# Engineering an antibody Fv against a Spirochaetota glutaredoxin

The starting design is an antibody Fv whose heavy-chain and light-chain loops rest against a glutaredoxin from a Spirochaetota bacterium. All structures and binding outcomes here are computed predictions, and none has been measured in an assay.

Target sequence: MEQSTFDINEITYYKSKICPKCIPASRFLKKLKEDYPGVKVNEVEILFHMKVVKEAGIHSIPVIEAAGKRFYKAPTREEFLPLIGIKA

Starting design: VH: QVQLQESGPGLVKPSETLSLTCTVSGYSVSGDVDWGWIRQPPGKGLEWIGSIYSSESTYYNPSLKTRVTISVDTSKNQFSLKLSSVTAADTAVYYCARGQLQEYDGEEVDTGAFGIWGQGTMVTVSS VL: QSALTQPPSASGSPGQSVTISCTGTSSYLFLLNFVSWYQQHPGKAPKLMIYEVSNRPSGVPDRFSGSKSGNTASLTVSGLQAEDEADYYCSSPVSGGRYVFGGGTKLTVL

Folding the sequences together gives this model.
Amino acid sequence: MEQSTFDINEITYYKSKICPKCIPASRFLKKLKEDYPGVKVNEVEILFHMKVVKEAGIHSIPVIEAAGKRFYKAPTREEFLPLIGIKA
Amino acid sequence: QVQLQESGPGLVKPSETLSLTCTVSGYSVSGDVDWGWIRQPPGKGLEWIGSIYSSESTYYNPSLKTRVTISVDTSKNQFSLKLSSVTAADTAVYYCARGQLQEYDGEEVDTGAFGIWGQGTMVTVSS
Amino acid sequence: QSALTQPPSASGSPGQSVTISCTGTSSYLFLLNFVSWYQQHPGKAPKLMIYEVSNRPSGVPDRFSGSKSGNTASLTVSGLQAEDEADYYCSSPVSGGRYVFGGGTKLTVL
Repeated sequence: MEQSTFDINEITYYKSKICPKCIPASRFLKKLKEDYPGVKVNEVEILFHMKVVKEAGIHSIPVIEAAGKRFYKAPTREEFLPLIGIKA
Repeated sequence: QVQLQESGPGLVKPSETLSLTCTVSGYSVSGDVDWGWIRQPPGKGLEWIGSIYSSESTYYNPSLKTRVTISVDTSKNQFSLKLSSVTAADTAVYYCARGQLQEYDGEEVDTGAFGIWGQGTMVTVSS
Repeated sequence: QSALTQPPSASGSPGQSVTISCTGTSSYLFLLNFVSWYQQHPGKAPKLMIYEVSNRPSGVPDRFSGSKSGNTASLTVSGLQAEDEADYYCSSPVSGGRYVFGGGTKLTVL
């Protein structure tokens, strides 16, 4: 078993429709979901969820969060896959 | 070249509906970008009226929301503003505008600014 | 509701630099990273000068620059020229996909 459905951590992605810098992060997550169909991404459009965004302490976008760690740009697969329970 | 041109009646009677059309050339109104209406009363500042994003989602200034409708006609490459129950306070120059796009990594993305504007059309509300 | 505050006027002499401020109040501080600036000459449509705080669209001279510190965005016009005399508006998207404009600053070239 190369992936465990019991150990996959949730991914939260803070972004906006008006965020050019989000493009690489969005592409990283899109490719990740294509390659690992069991991966789920909770996308948060900041323009419509300001209370959640403030409570989470988000001060810039993009933010990709998994297992309590935040990335402010597209991470490498080497650093990210272990965080969500997938062997690199 | 992308160009925007406002058209519609320059004089509207109180209580009637103000109706304006923005004709877009050089770009599809169905594009993944904001299309906005902004007005400016004589001698005053700019006021955003509303926008339509990607021909689907509409967003309105809360102070005008009950009176405003923005729509798209893709066959004519136009988007339109209707403002109902007008009063003298609605006298203004009305502008249509398109979101500023920035190319990033092979894609064009809306930046949250209005980069292309029509020349504006004066609408007077008077008996 | 104007959540962006600008001084009503600013002035400078030819060749000097002038800075115009745009301050977000309360719930708009997070979104000030999307600040844009518009120049408007009398009888003309607004022209976008700066977007995303500091980016210049093609065709805008580099003597126009933007910055942000805390909840205040700034437009700086260096090497002031007579044609820079105009009204200047800041703008930002806000919660709910809406947009707001500041009240405007009249820049006078002395």

Residues are numbered sequentially along each chain, without an antibody numbering scheme. The heavy-chain CDR-H3 loop lies along the target helix running from Pro20 to Arg27, with heavy-chain Asp105 and Glu107 forming salt bridges to Arg27. Heavy-chain Asp34 and Tyr53 flank target Lys17. The light chain covers a largely hydrophobic surface that includes target Ile18, Ile46, Met50 and Ile61.

Each design is made from, and compared with, the best so far, called the template.

## Heavy-chain Q102E

Set against the template, the Q102E design is indistinguishable in predicted binding. Glutamine and glutamate both pack against target Pro20 from this CDR-H3 position, so the added charge appears to matter little. The starting design remains the template.

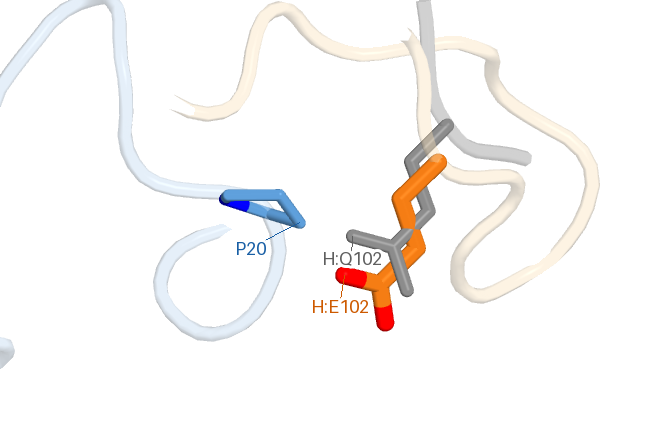
Heavy-chain Q102E is shown beside target Pro20, with the old side chain gray, the new one orange and target residues blue. Only one of the repeated predictions is pictured each time, with dashes for its possible hydrogen bonds; the text counts only contacts that most of the models share.

## Heavy-chain D105V

With D105V, predicted binding moves downward. Heavy-chain Asp105 in CDR-H3 holds target Arg27 through packing, a salt bridge and a backbone hydrogen bond. The valine design yields no reliable pose, so the cause is uncertain, although a side chain that branches so near the backbone might distort the loop.

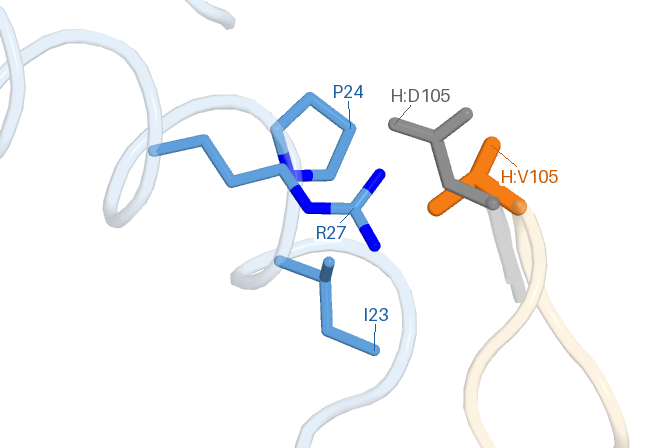
Heavy-chain D105V is shown with target Ile23, Pro24 and Arg27.

## Heavy-chain D34E/Y53D/Q102E

In predicted binding, D34E/Y53D/Q102E is an improvement over the template. In CDR-H1, heavy-chain Glu34 keeps the salt bridge to target Lys17. In CDR-H2, heavy-chain Asp53 replaces tyrosine packing with a second salt bridge to that lysine, and Tyr59 gains a hydrogen bond to it. Heavy-chain Glu102 still touches target Pro20.

Surrounding the lysine with acidic and polar partners plausibly explains the gain, though this design cannot apportion the credit. It becomes the template.

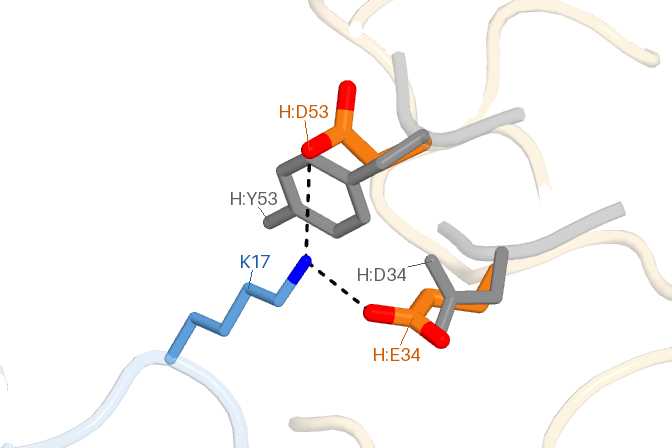
Heavy-chain D34E and Y53D are shown around target Lys17.

## Heavy-chain D105M

The D105M design is predicted to bind about as well as the template, which is retained. Methionine gives up the salt bridge to target Arg27 but keeps the backbone hydrogen bond and packs against target Pro24. The charge therefore seems replaceable, and methionine's flexibility may let it fit where valine does not.

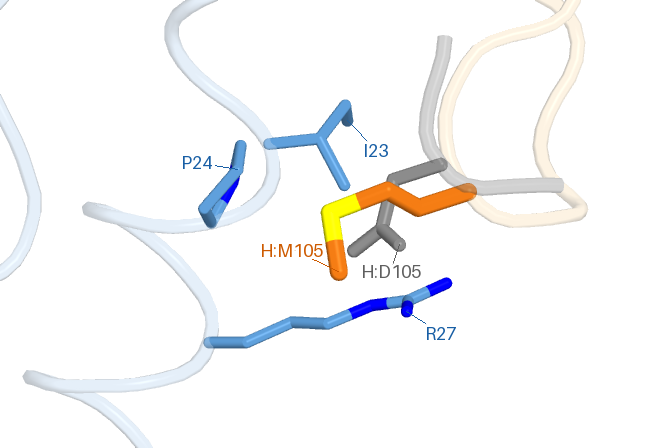
Heavy-chain D105M is shown with target Ile23, Pro24 and Arg27.

## Heavy-chain E34D

The reversion E34D moves predicted binding in neither direction. The shorter acid still pairs with target Lys17, while heavy-chain Tyr59 loses its hydrogen bond to that residue at no evident cost. Since Q102E alone is also neutral, Y53D is the likeliest source of the earlier gain. The template keeps heavy-chain Glu34.

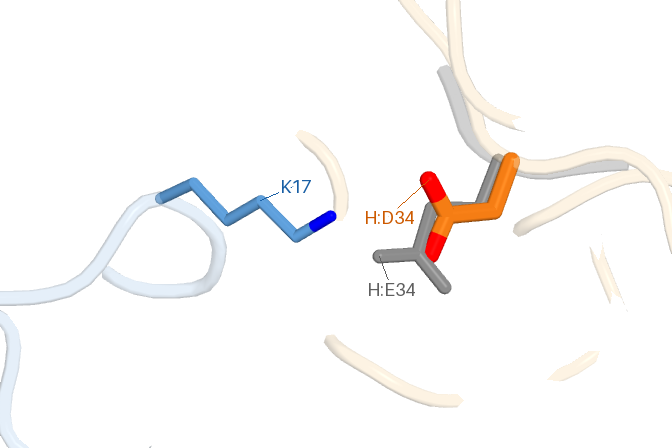
Heavy-chain E34D is shown beside target Lys17.

## Light-chain F34E

In predicted binding, F34E is a long step backward from the template. Light-chain Phe34 in CDR-L1 sits against target Ile18, Ile46 and Ile61, and with glutamate the complex cannot be placed confidently. Burying a charge among three isoleucines would be costly, as would losing the aromatic ring.

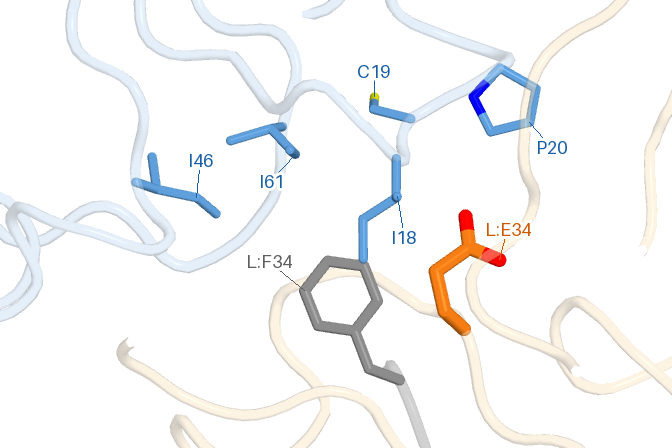
Light-chain F34E is shown with target Ile18, Cys19, Pro20, Ile46 and Ile61.

## Heavy-chain D110Q

Compared with the template, the D110Q design shows superior predicted binding. Both side chains pack against target Ile18 from CDR-H3, and heavy-chain Glu34 loses its salt bridge to target Lys17, so the contacts do not explain the gain. A neutral amide may simply suit a hydrophobic neighbor better than a charge does. This design becomes the template.

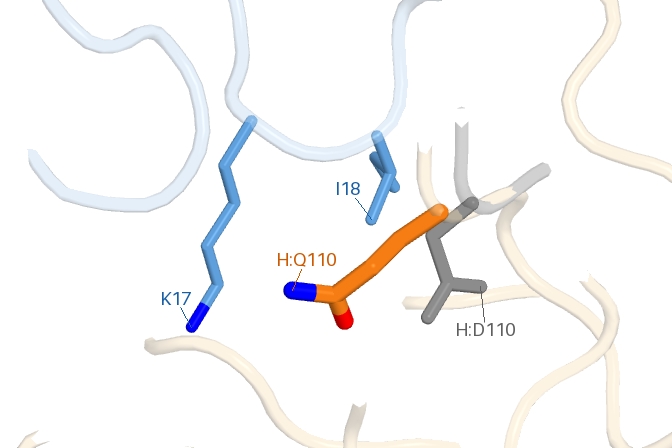
Heavy-chain D110Q is shown with target Lys17 and Ile18.

## Heavy-chain Y104W/D105Q and light-chain G96Y

With Y104W/D105Q/G96Y, predicted binding falls sharply. In the template, heavy-chain Tyr104 lies on target Pro20, Lys21 and Pro24, and heavy-chain Asp105 holds target Arg27. Light-chain Gly96 in CDR-L3 makes a backbone-to-backbone hydrogen bond with target Leu47. The new design has no dependable pose. Either larger ring could crowd the interface, but no one mutation can be blamed.

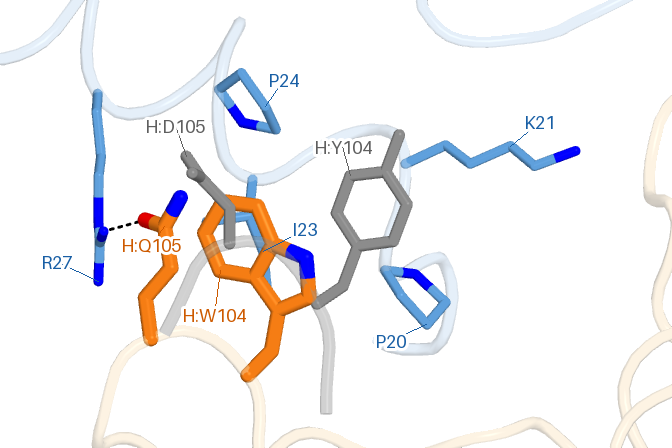
Heavy-chain Y104W and D105Q are shown with target Pro20, Lys21, Ile23, Pro24 and Arg27.

## Light-chain Y28F/G96N/G97N

Y28F/G96N/G97N is predicted to be a major setback relative to the template. In CDR-L1, light-chain Tyr28 packs against target Met50, Val53, Lys54 and Ile58 and hydrogen-bonds to the Ile58 backbone. Phenylalanine, lacking the hydroxyl, keeps only the first three contacts.

Light-chain Asn96 preserves the backbone bond to target Leu47, and Asn97 packs on target Phe48, which glycine only grazes. The lost hydroxyl or strain from replacing two glycines could each be responsible.

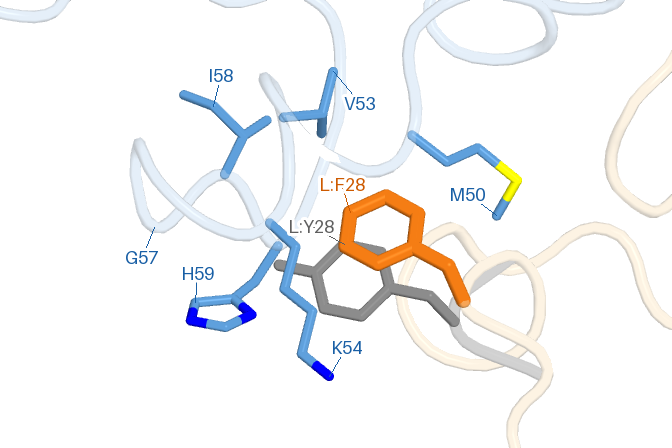
Light-chain Y28F is shown with target Met50, Val53, Lys54, Gly57, Ile58 and His59.

## Heavy-chain G112Y

Set against the template, the G112Y design is far inferior in predicted binding. Heavy-chain Gly112 in CDR-H3 just brushes target Ile18, and tyrosine leaves the binding orientation unresolved. There is probably no room for a ring, or the loop may need glycine's flexibility.

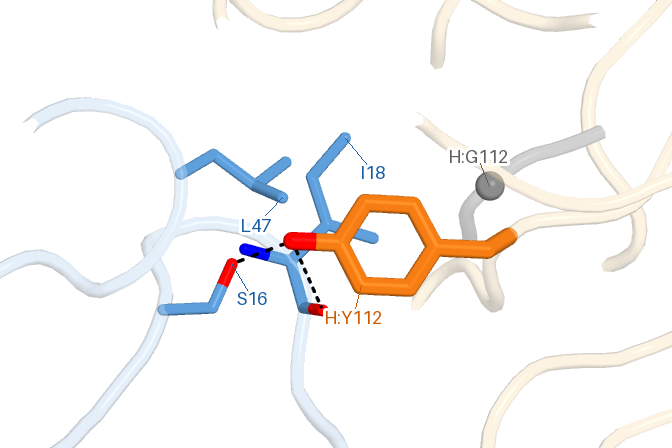
Heavy-chain G112Y is shown with target Ser16, Ile18 and Leu47.

## Heavy-chain Q110Y

Q110Y sends predicted binding downward. Tyrosine still packs against target Ile18, heavy-chain Glu34 regains its salt bridge to target Lys17, and light-chain Phe30 gains contact with target Ile46 and Met50. However, light-chain Tyr28 loses its packing on target Met50, Val53 and Lys54. The bulky ring appears to shift the fit across the interface, so being uncharged is not enough here.

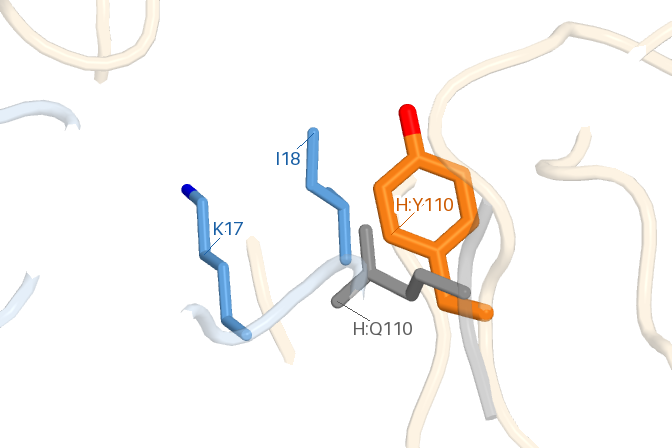
Heavy-chain Q110Y is shown with target Lys17 and Ile18.

## Heavy-chain Y104D and light-chain L31A/Y99F

In predicted binding, Y104D/L31A/Y99F is a large step backward. Heavy-chain Asp104 abandons the tyrosine's contacts with target Pro20, Lys21 and Pro24. It instead touches target Ile23 and forms a salt bridge and backbone hydrogen bond with target Arg27, on which heavy-chain Glu107 no longer packs.

Light-chain Ala31 grazes target His59 as leucine does, light-chain Phe99 loses a faint contact with target Ile18, and light-chain Glu52 gains one with target Pro20. Loss of the ring over the prolines is a plausible cause, though it is not isolated.

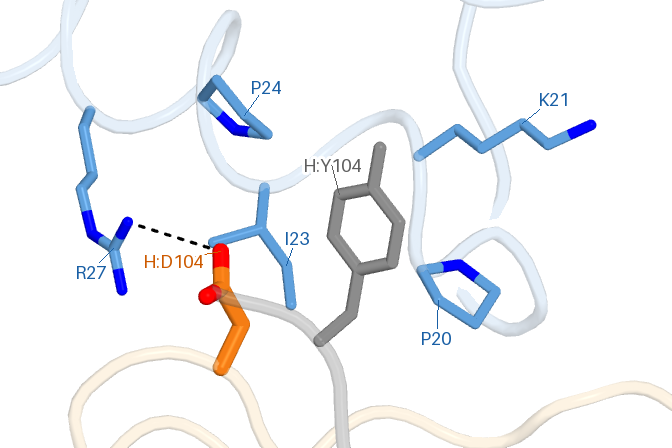
Heavy-chain Y104D is shown with target Pro20, Lys21, Ile23, Pro24 and Arg27.

## Heavy-chain Y59S

The Y59S design is predicted to bind less well than the template. Heavy-chain Tyr59 in CDR-H2 hydrogen-bonds to target Lys17 and packs against target Phe48, whereas the short serine holds neither. Because E34D loses that hydrogen bond without penalty, the aromatic packing is probably the greater loss.

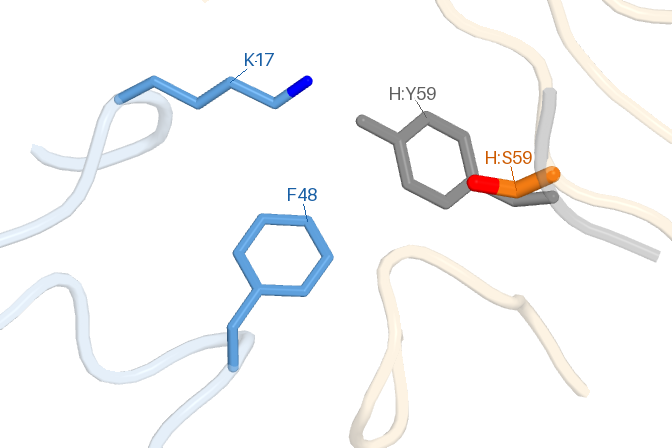
Heavy-chain Y59S is shown with target Lys17 and Phe48.

## Heavy-chain D105F/Q110E and light-chain L32G

With D105F/Q110E/L32G, predicted binding drops steeply. Heavy-chain Phe105 keeps the backbone bond to target Arg27 and trades the salt bridge for packing on target Ile23, Pro24 and Arg27. Heavy-chain Glu110 only skims target Lys17, Ile18 and Cys19, and light-chain Gly32 loses the leucine's contacts with target His59 and Ser60.

Elsewhere, light-chain Glu52 gains target Pro20, but heavy-chain Tyr104 leaves target Lys21, light-chain Leu29 leaves target Ile46, and light-chain Tyr28 loses its hydrogen bond. The loosening is too widespread to assign to one mutation.

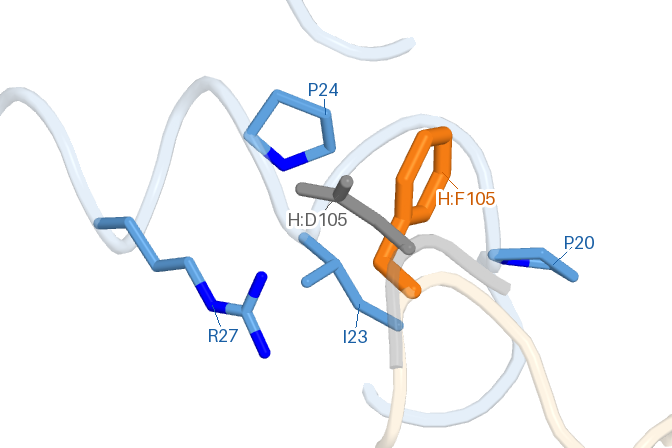
Heavy-chain D105F is shown with target Pro20, Ile23, Pro24 and Arg27.

## Light-chain G96P

G96P is predicted to be a severe step backward from the template. Light-chain Gly96 bonds through its backbone to target Leu47, and the proline design settles into no trustworthy pose. Proline lacks an amide hydrogen and restricts backbone angles, either of which could disrupt that pairing.

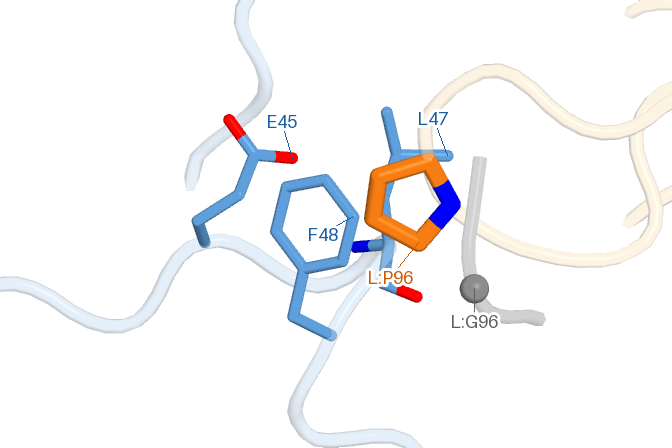
Light-chain G96P, laid onto the template's pose, is shown with target Glu45, Leu47 and Phe48.

## Light-chain L32F

Set against the template, the L32F design is superior in predicted binding. In CDR-L1, light-chain Leu32 touches only target His59 and Ser60. Phenylalanine keeps both and also reaches target Ile46, Val53, Ile58 and Ile61, although light-chain Phe34 gives up its contact with Ile61. The larger ring appears to fill hydrophobic space that leucine leaves open. This design becomes the template.

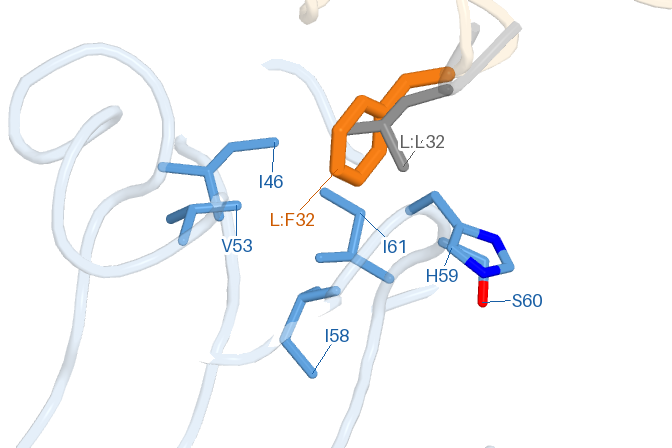
Light-chain L32F is shown with target Ile46, Val53, Ile58, His59, Ser60 and Ile61.

## Light-chain Y28D

Y28D moves predicted binding far downward. Aspartate forms a salt bridge with target Lys54 but loses the tyrosine's packing and its hydrogen bond to the target Ile58 backbone. Light-chain Leu29 also comes away from target Ile46 and Met50.

Light-chain Ser27 and Leu31 gain contacts with target Lys54, and light-chain Ser95 bonds to the target Leu47 backbone. These additions apparently cannot replace a well-seated aromatic ring.

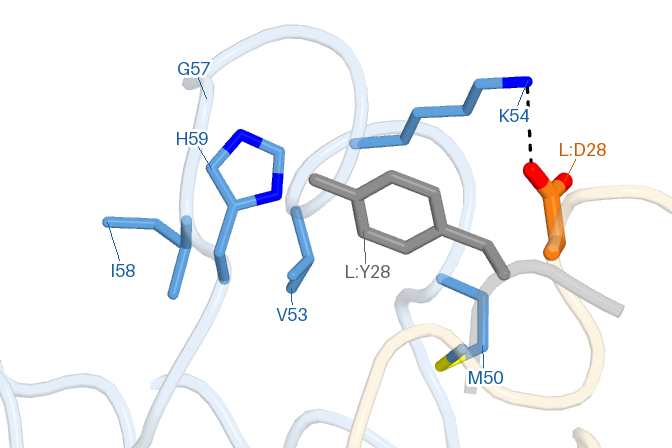
Light-chain Y28D is shown with target Met50, Val53, Lys54, Gly57, Ile58 and His59.

## The final design

The best design carries heavy-chain D34E/Y53D/Q102E/D110Q and light-chain L32F. Its interface is modelled with confidence, and it is predicted to bind far better than the starting design.

Final design: VH: QVQLQESGPGLVKPSETLSLTCTVSGYSVSGDVEWGWIRQPPGKGLEWIGSIDSSESTYYNPSLKTRVTISVDTSKNQFSLKLSSVTAADTAVYYCARGQLEEYDGEEVQTGAFGIWGQGTMVTVSS VL: QSALTQPPSASGSPGQSVTISCTGTSSYLFLFNFVSWYQQHPGKAPKLMIYEVSNRPSGVPDRFSGSKSGNTASLTVSGLQAEDEADYYCSSPVSGGRYVFGGGTKLTVL

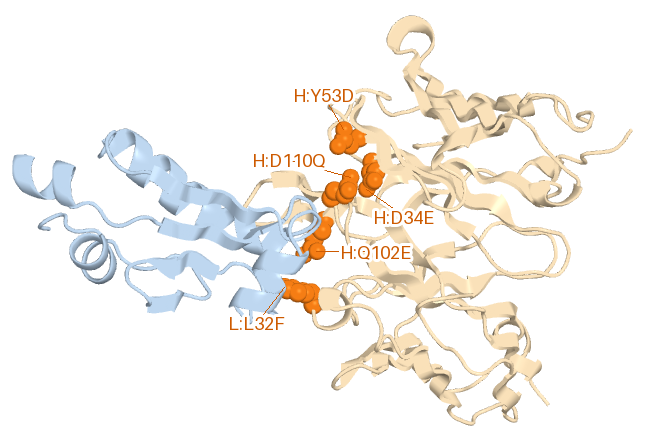
The whole final complex is shown with the target pale blue, the binder pale orange and the side chains that differ from the start as orange spheres.

## What this target wants from a binder

The predictions favor aromatic coverage of the target's hydrophobic surface from Ile46 to Ile61, supplied by light-chain Tyr28, Phe32 and Phe34. They also favor heavy-chain Tyr59 against target Phe48 and, less certainly, heavy-chain Tyr104 over target Pro20 and Pro24.

Acidic side chains suit target Lys17, particularly at heavy-chain position 53. Near target Arg27, heavy-chain Glu107 supplies a salt bridge, while heavy-chain position 105 accepts aspartate or methionine but fares worse with valine. Beside target Ile18, heavy-chain position 110 does better with neutral, moderately sized glutamine than with aspartate or tyrosine.

The predictions favor keeping glycine at heavy-chain position 112 and at light-chain position 96, where the backbone pairs with target Leu47. Above all, they disfavor putting bulk or rigidity at these glycines and replacing the interface's hydrophobic rings with charges, even when a new salt bridge forms.